Editing a helical minibinder against SsrA-binding protein

The target is SsrA-binding protein from an unclassified gammaproteobacterium: MNILCANKKASYKYTLIKKVEAGVVLEGWEVKSLKSGHGQISESYITIRNQEAYLINSHLKVLNTTNENTKADPKRERKILLNKKQIFSLNNEVKQNGLAIVPTKIYTKRSIIKLEIALGKGKKQHDKRADIKKREWERQKQKVLKKKN

The starting design is a 64-residue minibinder: SKEEQLKELLEIWKAFQDISQEIQERIDALGNGEVAEALRDLLDEINDEFRDAIMEAFEEVQEQ

Co-folded model of the target and the binder:
Amino acid sequence: MNILCANKKASYKYTLIKKVEAGVVLEGWEVKSLKSGHGQISESYITIRNQEAYLINSHLKVLNTTNENTKADPKRERKILLNKKQIFSLNNEVKQNGLAIVPTKIYTKRSIIKLEIALGKGKKQHDKRADIKKREWERQKQKVLKKKN
Amino acid sequence: SKEEQLKELLEIWKAFQDISQEIQERIDALGNGEVAEALRDLLDEINDEFRDAIMEAFEEVQEQ
Repeated sequence: MNILCANKKASYKYTLIKKVEAGVVLEGWEVKSLKSGHGQISESYITIRNQEAYLINSHLKVLNTTNENTKADPKRERKILLNKKQIFSLNNEVKQNGLAIVPTKIYTKRSIIKLEIALGKGKKQHDKRADIKKREWERQKQKVLKKKN
Repeated sequence: SKEEQLKELLEIWKAFQDISQEIQERIDALGNGEVAEALRDLLDEINDEFRDAIMEAFEEVQEQ
């Protein structure tokens, strides 16, 4: 597994509940952009319309090597490949529980580009402070344990 | 054309999802016994393999 881009803010912004692996429909120039490290998904999200899933507001930089006749939109909507069962389950969670669907990473698996998405519940500023303190406590605990060795 | 091939791949994906969902519903009608669970596991594997095959086909068409 080779990570092409990550949403490093996801676990800070959301309590992540369920992770799902998906396909994503990409144009040739988009594949090259991602593999060159030019993808950004931190401000993106997934929406479900008419039983289909889309990645919204992802940014892939148009490379200088892209053919000038290519109609490249760095922020176009990108179709996501999920089973009907998965789409139904995710849509139900969004509608009934007010959850968001966000990307966590884009990666390759046997040369196939994959997208990991997750259900997330938004955090308030107060909840973020508690999470930061917990992470700092765990980090300090690990430092103490390593020094005793 | 490349565009026509990509459109057809998406239609194939859609058709498979319709068939897969019908099979899922028939498996669920069998209940929760060992036979039904084995068929669910198999269908999950087929769904994953089909998605990988469609994604590979997409990349091949894009590289023409």

Two binder helices cover the site. The first lies along target K79 and L81 to K84. The second crosses a largely nonpolar patch of target G23, V24, V25, L81 and I112, and also reaches target K114 and the loop from L26 to G28.

All structures and outcomes here come from computation, not experiment. Each step edits the template, meaning the best design so far. Residues belong to the binder unless marked as the target's.

Step 1. What does R51W do to a second-helix position where arginine rests against target L81?

Result: By the model, the design is far less likely to bind, and the edit is dropped. No reliable pose emerges, perhaps because a rigid indole cannot fit where the flexible arginine lies.

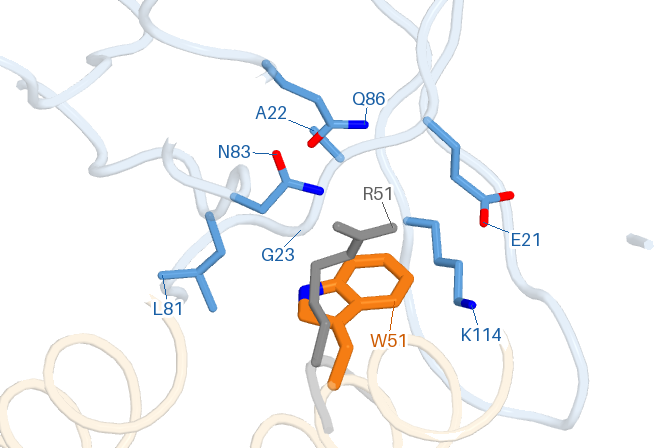
R51W near target L81, N83 and K114, with the old side chain gray, the new one orange and target residues blue. The close-ups each come from a single predicted structure, whose polar contacts are dashed; the text counts only contacts that most of the models share.

Step 2. How do N47L, R51Y and D52W fare together? N47 touches target N83, R51 touches target L81, and D52 meets target I112 while forming a salt bridge with target K114.

Result: Predicted binding becomes far less likely, so the template stands. The binder has no convincing placement. Losing the salt bridge and adding two large rings could both contribute.

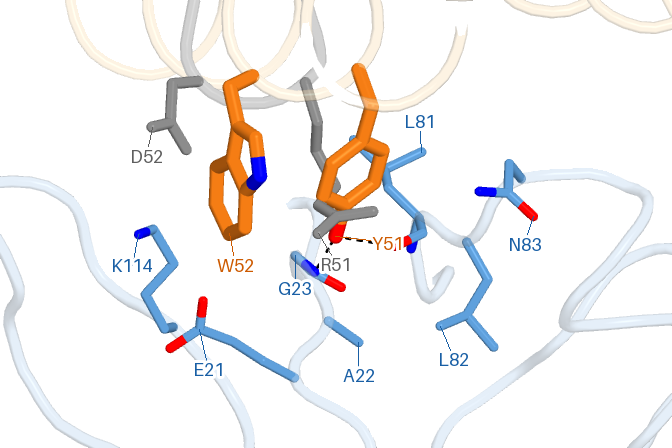
R51Y and D52W beside target L81, N83 and K114.

Step 3. What about D44S, N47S and E59M? D44 grazes target K85, N47 rests on target N83, and E59 brushes target S111 to I113.

Result: The model finds this variant less likely to bind, and it is set aside. S44 has no lasting contact, S47 only skims target N83, and M59 remains peripheral. R51 now pairs with target E21 but also nears the positive target K114. The short serines may give up useful packing.

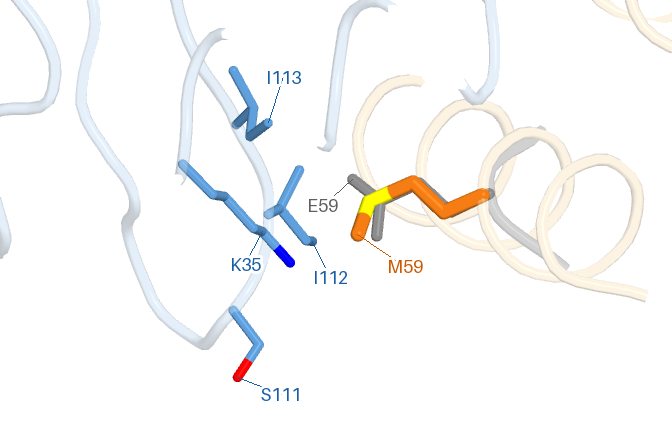
E59M with target K35, S111, I112 and I113.

Step 4. Does I23V matter, at a first-helix position with no stable target contact?

Result: The design is about as likely to bind, by the model, and I23 stays. Valine makes no stable contact either, which probably explains the tie.

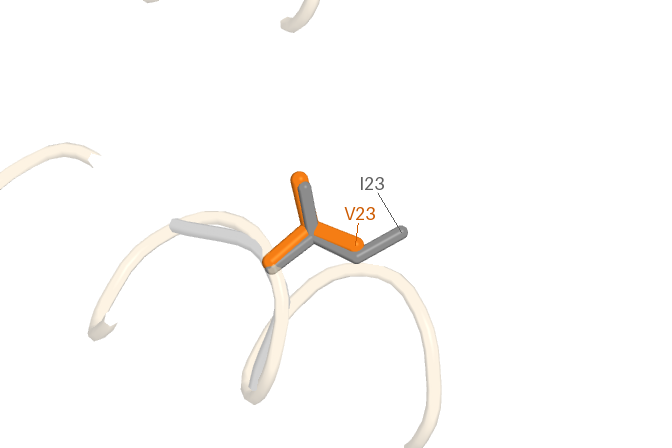
I23V, with no target residue close enough to draw.

Step 5. What happens with E37Q, F58I and Q62N? E37 has no regular partner, and F58 leans on target V25. Q62 hydrogen-bonds to the backbone of target L26 and lies against target E27 and G28.

Result: Binding is more likely in the model, and this becomes the template. All three positions keep their contact patterns, so the contacts do not explain the gain. The smaller I58 and N62 may simply fit the loop more comfortably.

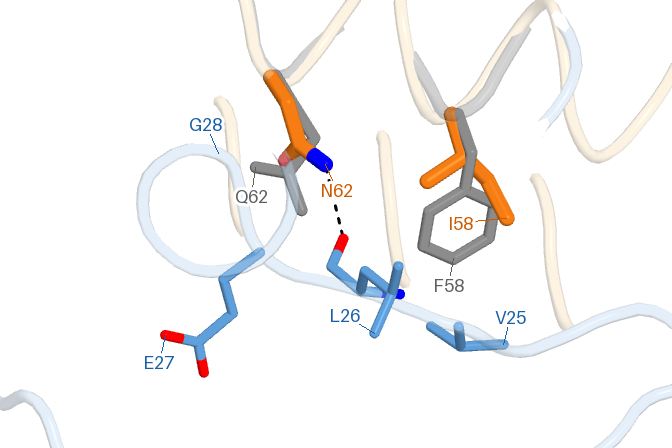
Q62N and F58I along target V25 to G28.

Step 6. Where do D18E, R51Q and E59M lead? D18 forms a salt bridge with target K84, and E59 skims target V31 and K35. In this template, R51 bonds to the side chain and backbone of target E21, touches target A22 and L81, and sits near target K114.

Result: The variant is less likely to bind, by the model, and is not kept. E18 retains the salt bridge, while M59 just reaches target S111. Q51 hydrogen-bonds to target K114 and the backbones of target G23 and L81, but these neutral bonds may not make up for arginine's charge and reach.

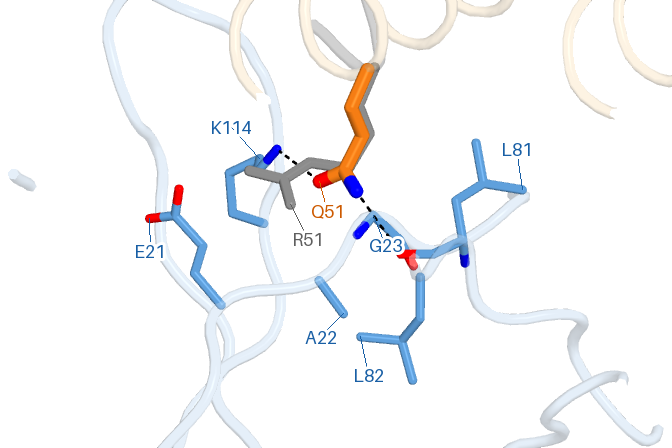
R51Q among target E21, G23, L81 and K114.

Step 7. What follows from Q17I, D52N and N62D? Q17 touches target N83 and hydrogen-bonds to the backbone of target K84. D52 pairs with target K114, and N62 bonds to the backbone of target L26.

Result: The model rates binding far less likely and settles on no clear pose, so the edits are discarded. Each has a plausible cost: isoleucine's side chain cannot hydrogen-bond, N52 cannot form a salt bridge, and D62 would bring negative charge near target E27.

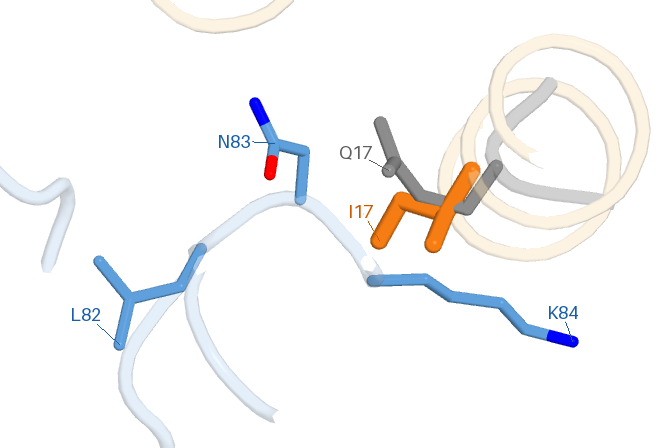
Q17I, overlaid on the template's pose, beside target L82, N83 and K84.

Step 8. What does E59A change, where glutamate only brushes target V31 and K35?

Result: This design is more likely to bind, by the model, and takes over as template. A59 has no lasting target contact. Alanine may help by favoring the helix, or by removing a charge that lacks a firm partner.

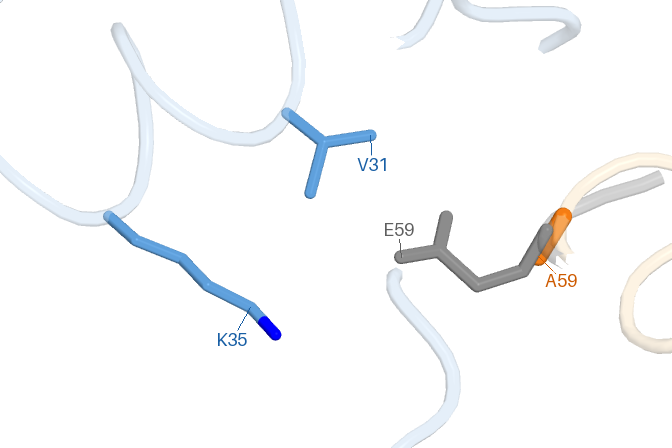
E59A near target V31 and K35.

Step 9. How does the template take R51I, E56Y and I58E? R51 now touches target L81 and hydrogen-bonds to target N83. E56 rests on target I112, and I58 grazes target V25 and L26.

Result: Computed binding is far less likely, with no dependable pose, and the template is unchanged. I51 cannot supply arginine's hydrogen bond, and E58 would put a charge by nonpolar residues, though the blame cannot be divided.

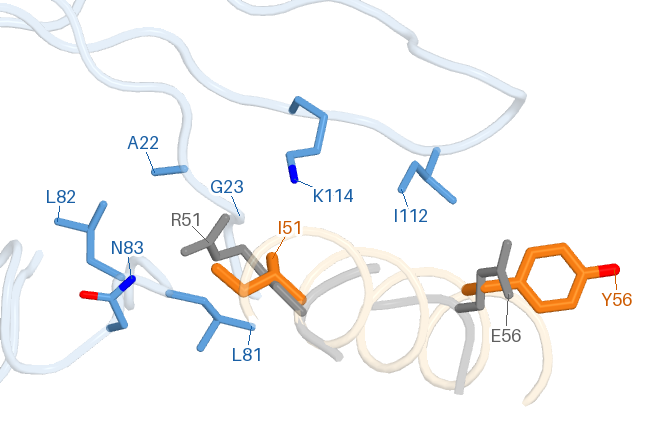
R51I and E56Y with target L81, N83 and I112.

Step 10. What comes of Q17E, Q24E and R51H? Q17 bonds to the backbone of target K84, Q24 lies against target K85, and R51 spans target L81 and N83.

Result: The set is rejected as far less likely to bind in the model, which cannot place it reliably. Nearby target lysines might seem to invite acids, but glutamate lacks glutamine's hydrogen-bond donor, and histidine may be too short to replace arginine.

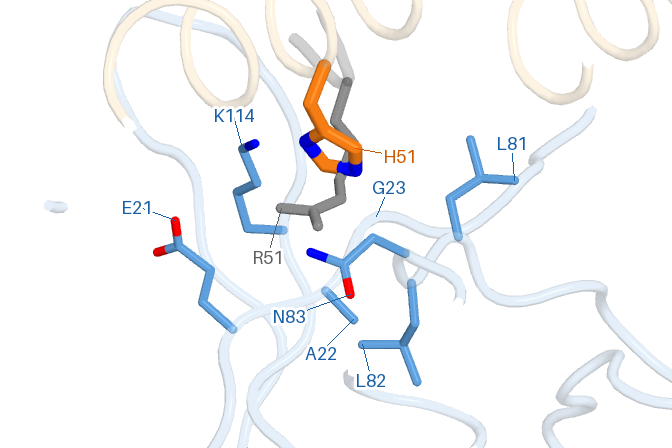
R51H near target E21, L81 and N83.

Step 11. What do Q17W, D18E and M55Y do? Q17 and D18 both engage target K84, while M55 nestles among target G23, V24, L81 and I112.

Result: They make the design far less likely to bind, by the model, and are dropped. No trustworthy pose appears. Crowding by either new ring seems a likelier cause than the conservative D18E.

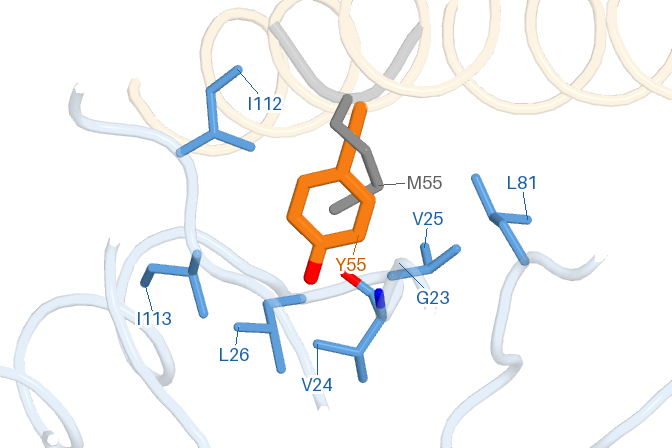
M55Y, overlaid on the template's pose, among target G23, V24, L81 and I112.

Step 12. Does E34P have an effect, at a second-helix position without a consistent target partner?

Result: The predicted chance of binding hardly moves, and E34 remains. P34 also stays off the target. Proline is probably tolerated because it falls near the start of the helix.

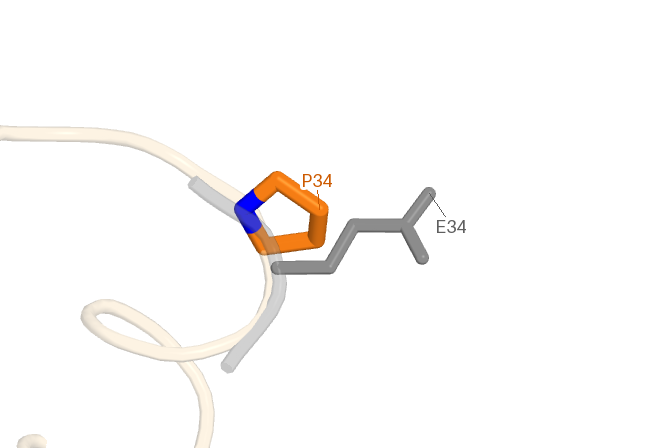
E34P, with no target residue in drawing range.

Step 13. What about M55F alone, where methionine sits against target G23, V24, L81 and I112?

Result: By the model, binding is far less likely and the pose is uncertain, so M55 stays. Phenylalanine is also hydrophobic, which points to shape: this patch seems to need a slim, flexible chain, consistent with M55Y in step 11.

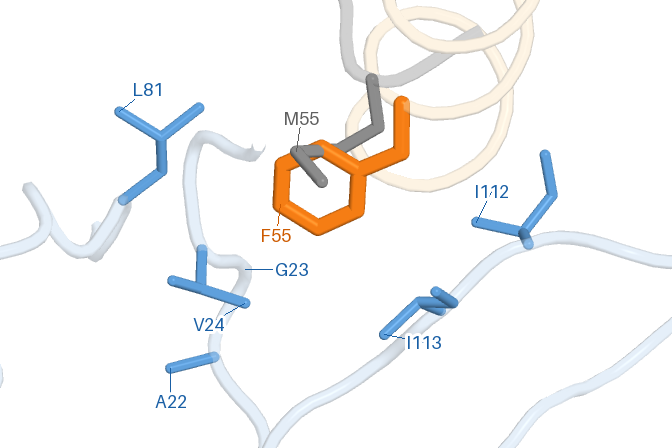
M55F facing target G23, V24, L81 and I112.

Step 14. How do L6K, E22R and E63A play out, when none of the old residues has a steady hold on the target?

Result: The model judges the design more likely to bind, and all three edits enter the template. K6 lightly touches target L26 and E27, while R22 and A63 find no regular partner. Attraction between K6 and target E27 might help, but the contacts offer little explanation.

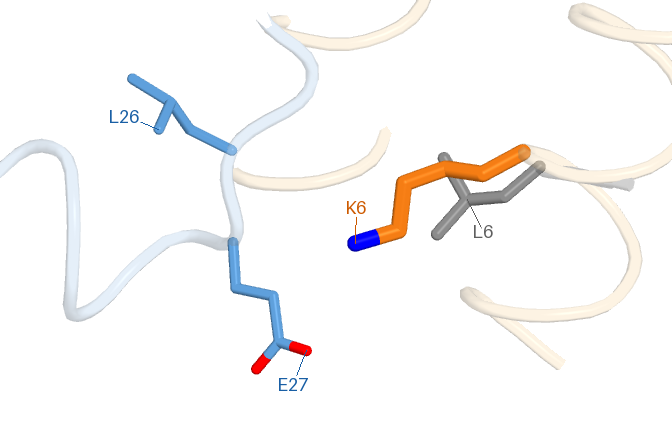
L6K near target L26 and E27.

Step 15. What happens with R51K, I58R and N62E? R51 meets target L81 and N83, I58 rests on target V25, and N62 bonds to the backbone of target L26.

Result: This combination is far less likely to bind in the model and is left behind. R58 gains a salt bridge with target E27, but E62 puts a like charge beside that same residue. K51 lacks the bond to target N83, and M55 loses target V24 and L81, suggesting that the central packing is disturbed.

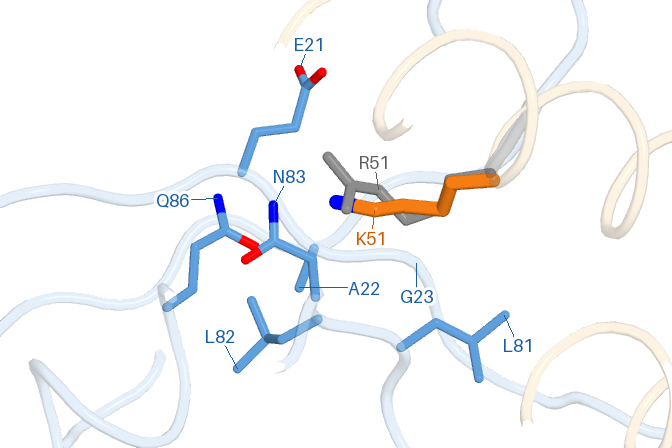
R51K with target L81, N83 and Q86.

Step 16. What does R51M do alone, replacing the arginine that touches target L81 and bonds to target N83?

Result: Modelled binding is less likely, so R51 is retained. Methionine still lies against target L81 but makes no hydrogen bond, and N47 also loses target N83. A flexible nonpolar chain apparently does only part of arginine's job.

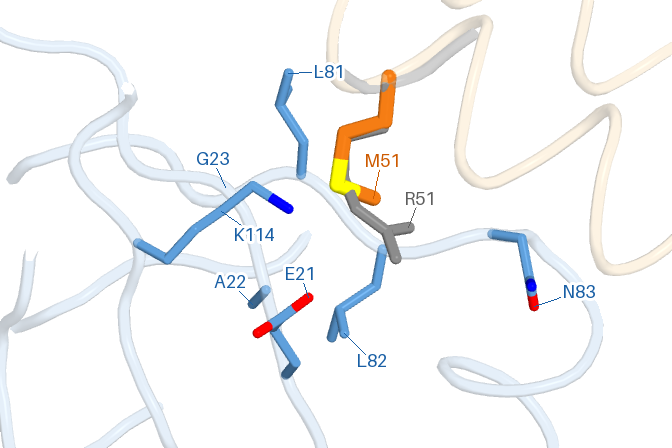
R51M beside target L81, L82 and N83.

Step 17. And R51F, at the same spot against target L81 and N83?

Result: The design is far less likely to bind, by the model, and the template holds. F51 meets target A22, G23 and K114 instead, while Q21, N47 and M55 each lose a contact. As with tryptophan, a rigid ring seems to unsettle the wider interface.

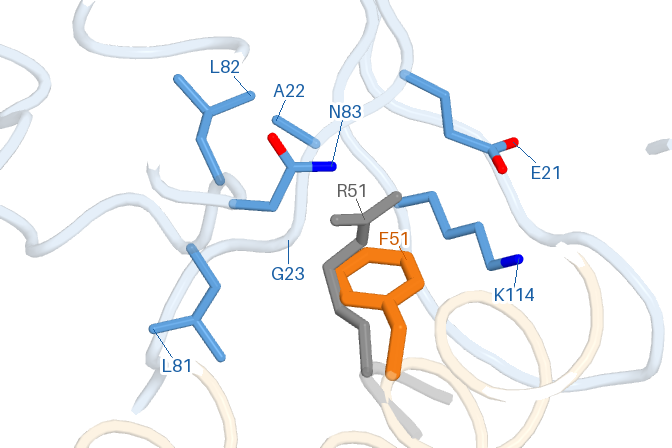
R51F among target A22, G23, L81 and K114.

The best design comes from step 14 and carries L6K, E22R, E37Q, F58I, E59A, Q62N and E63A. By the model, it is far more likely to bind than the start, and its interface is confidently predicted.

Its sequence is: SKEEQKKELLEIWKAFQDISQRIQERIDALGNGEVAQALRDLLDEINDEFRDAIMEAIAEVNAQ

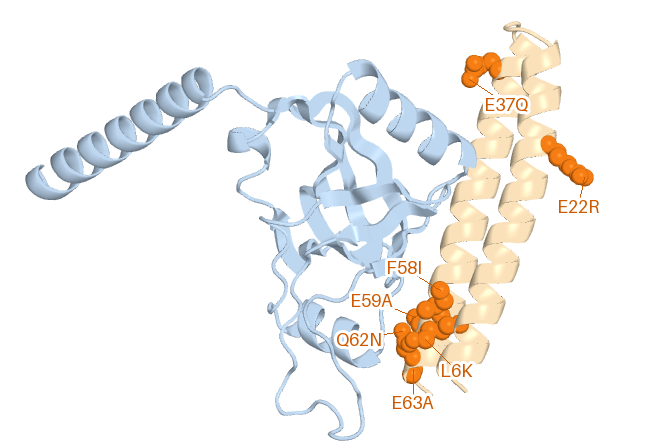
The final complex, with the target pale blue, the binder pale orange and side chains that differ from the start as orange spheres.

For this target, the predictions favor long, flexible side chains at the center: methionine at 55 against target G23, V24, L81 and I112, and arginine at 51 to combine packing on target L81 with polar bonding. Around them, they favor keeping Q17 at the backbone of target K84, and the acids D18 and D52 opposite target K84 and K114, although these are only edited in groups. W13, never edited, covers target L81 and L82.

The predicted gains lie at the edges, with a small alanine at 59 and, as parts of combined edits, compact I58 and N62 along the target's V25 to G28 loop and K6 nearby. The predictions argue against aromatic rings at 51 or 55 and, more tentatively, against an acid at 62 beside target E27.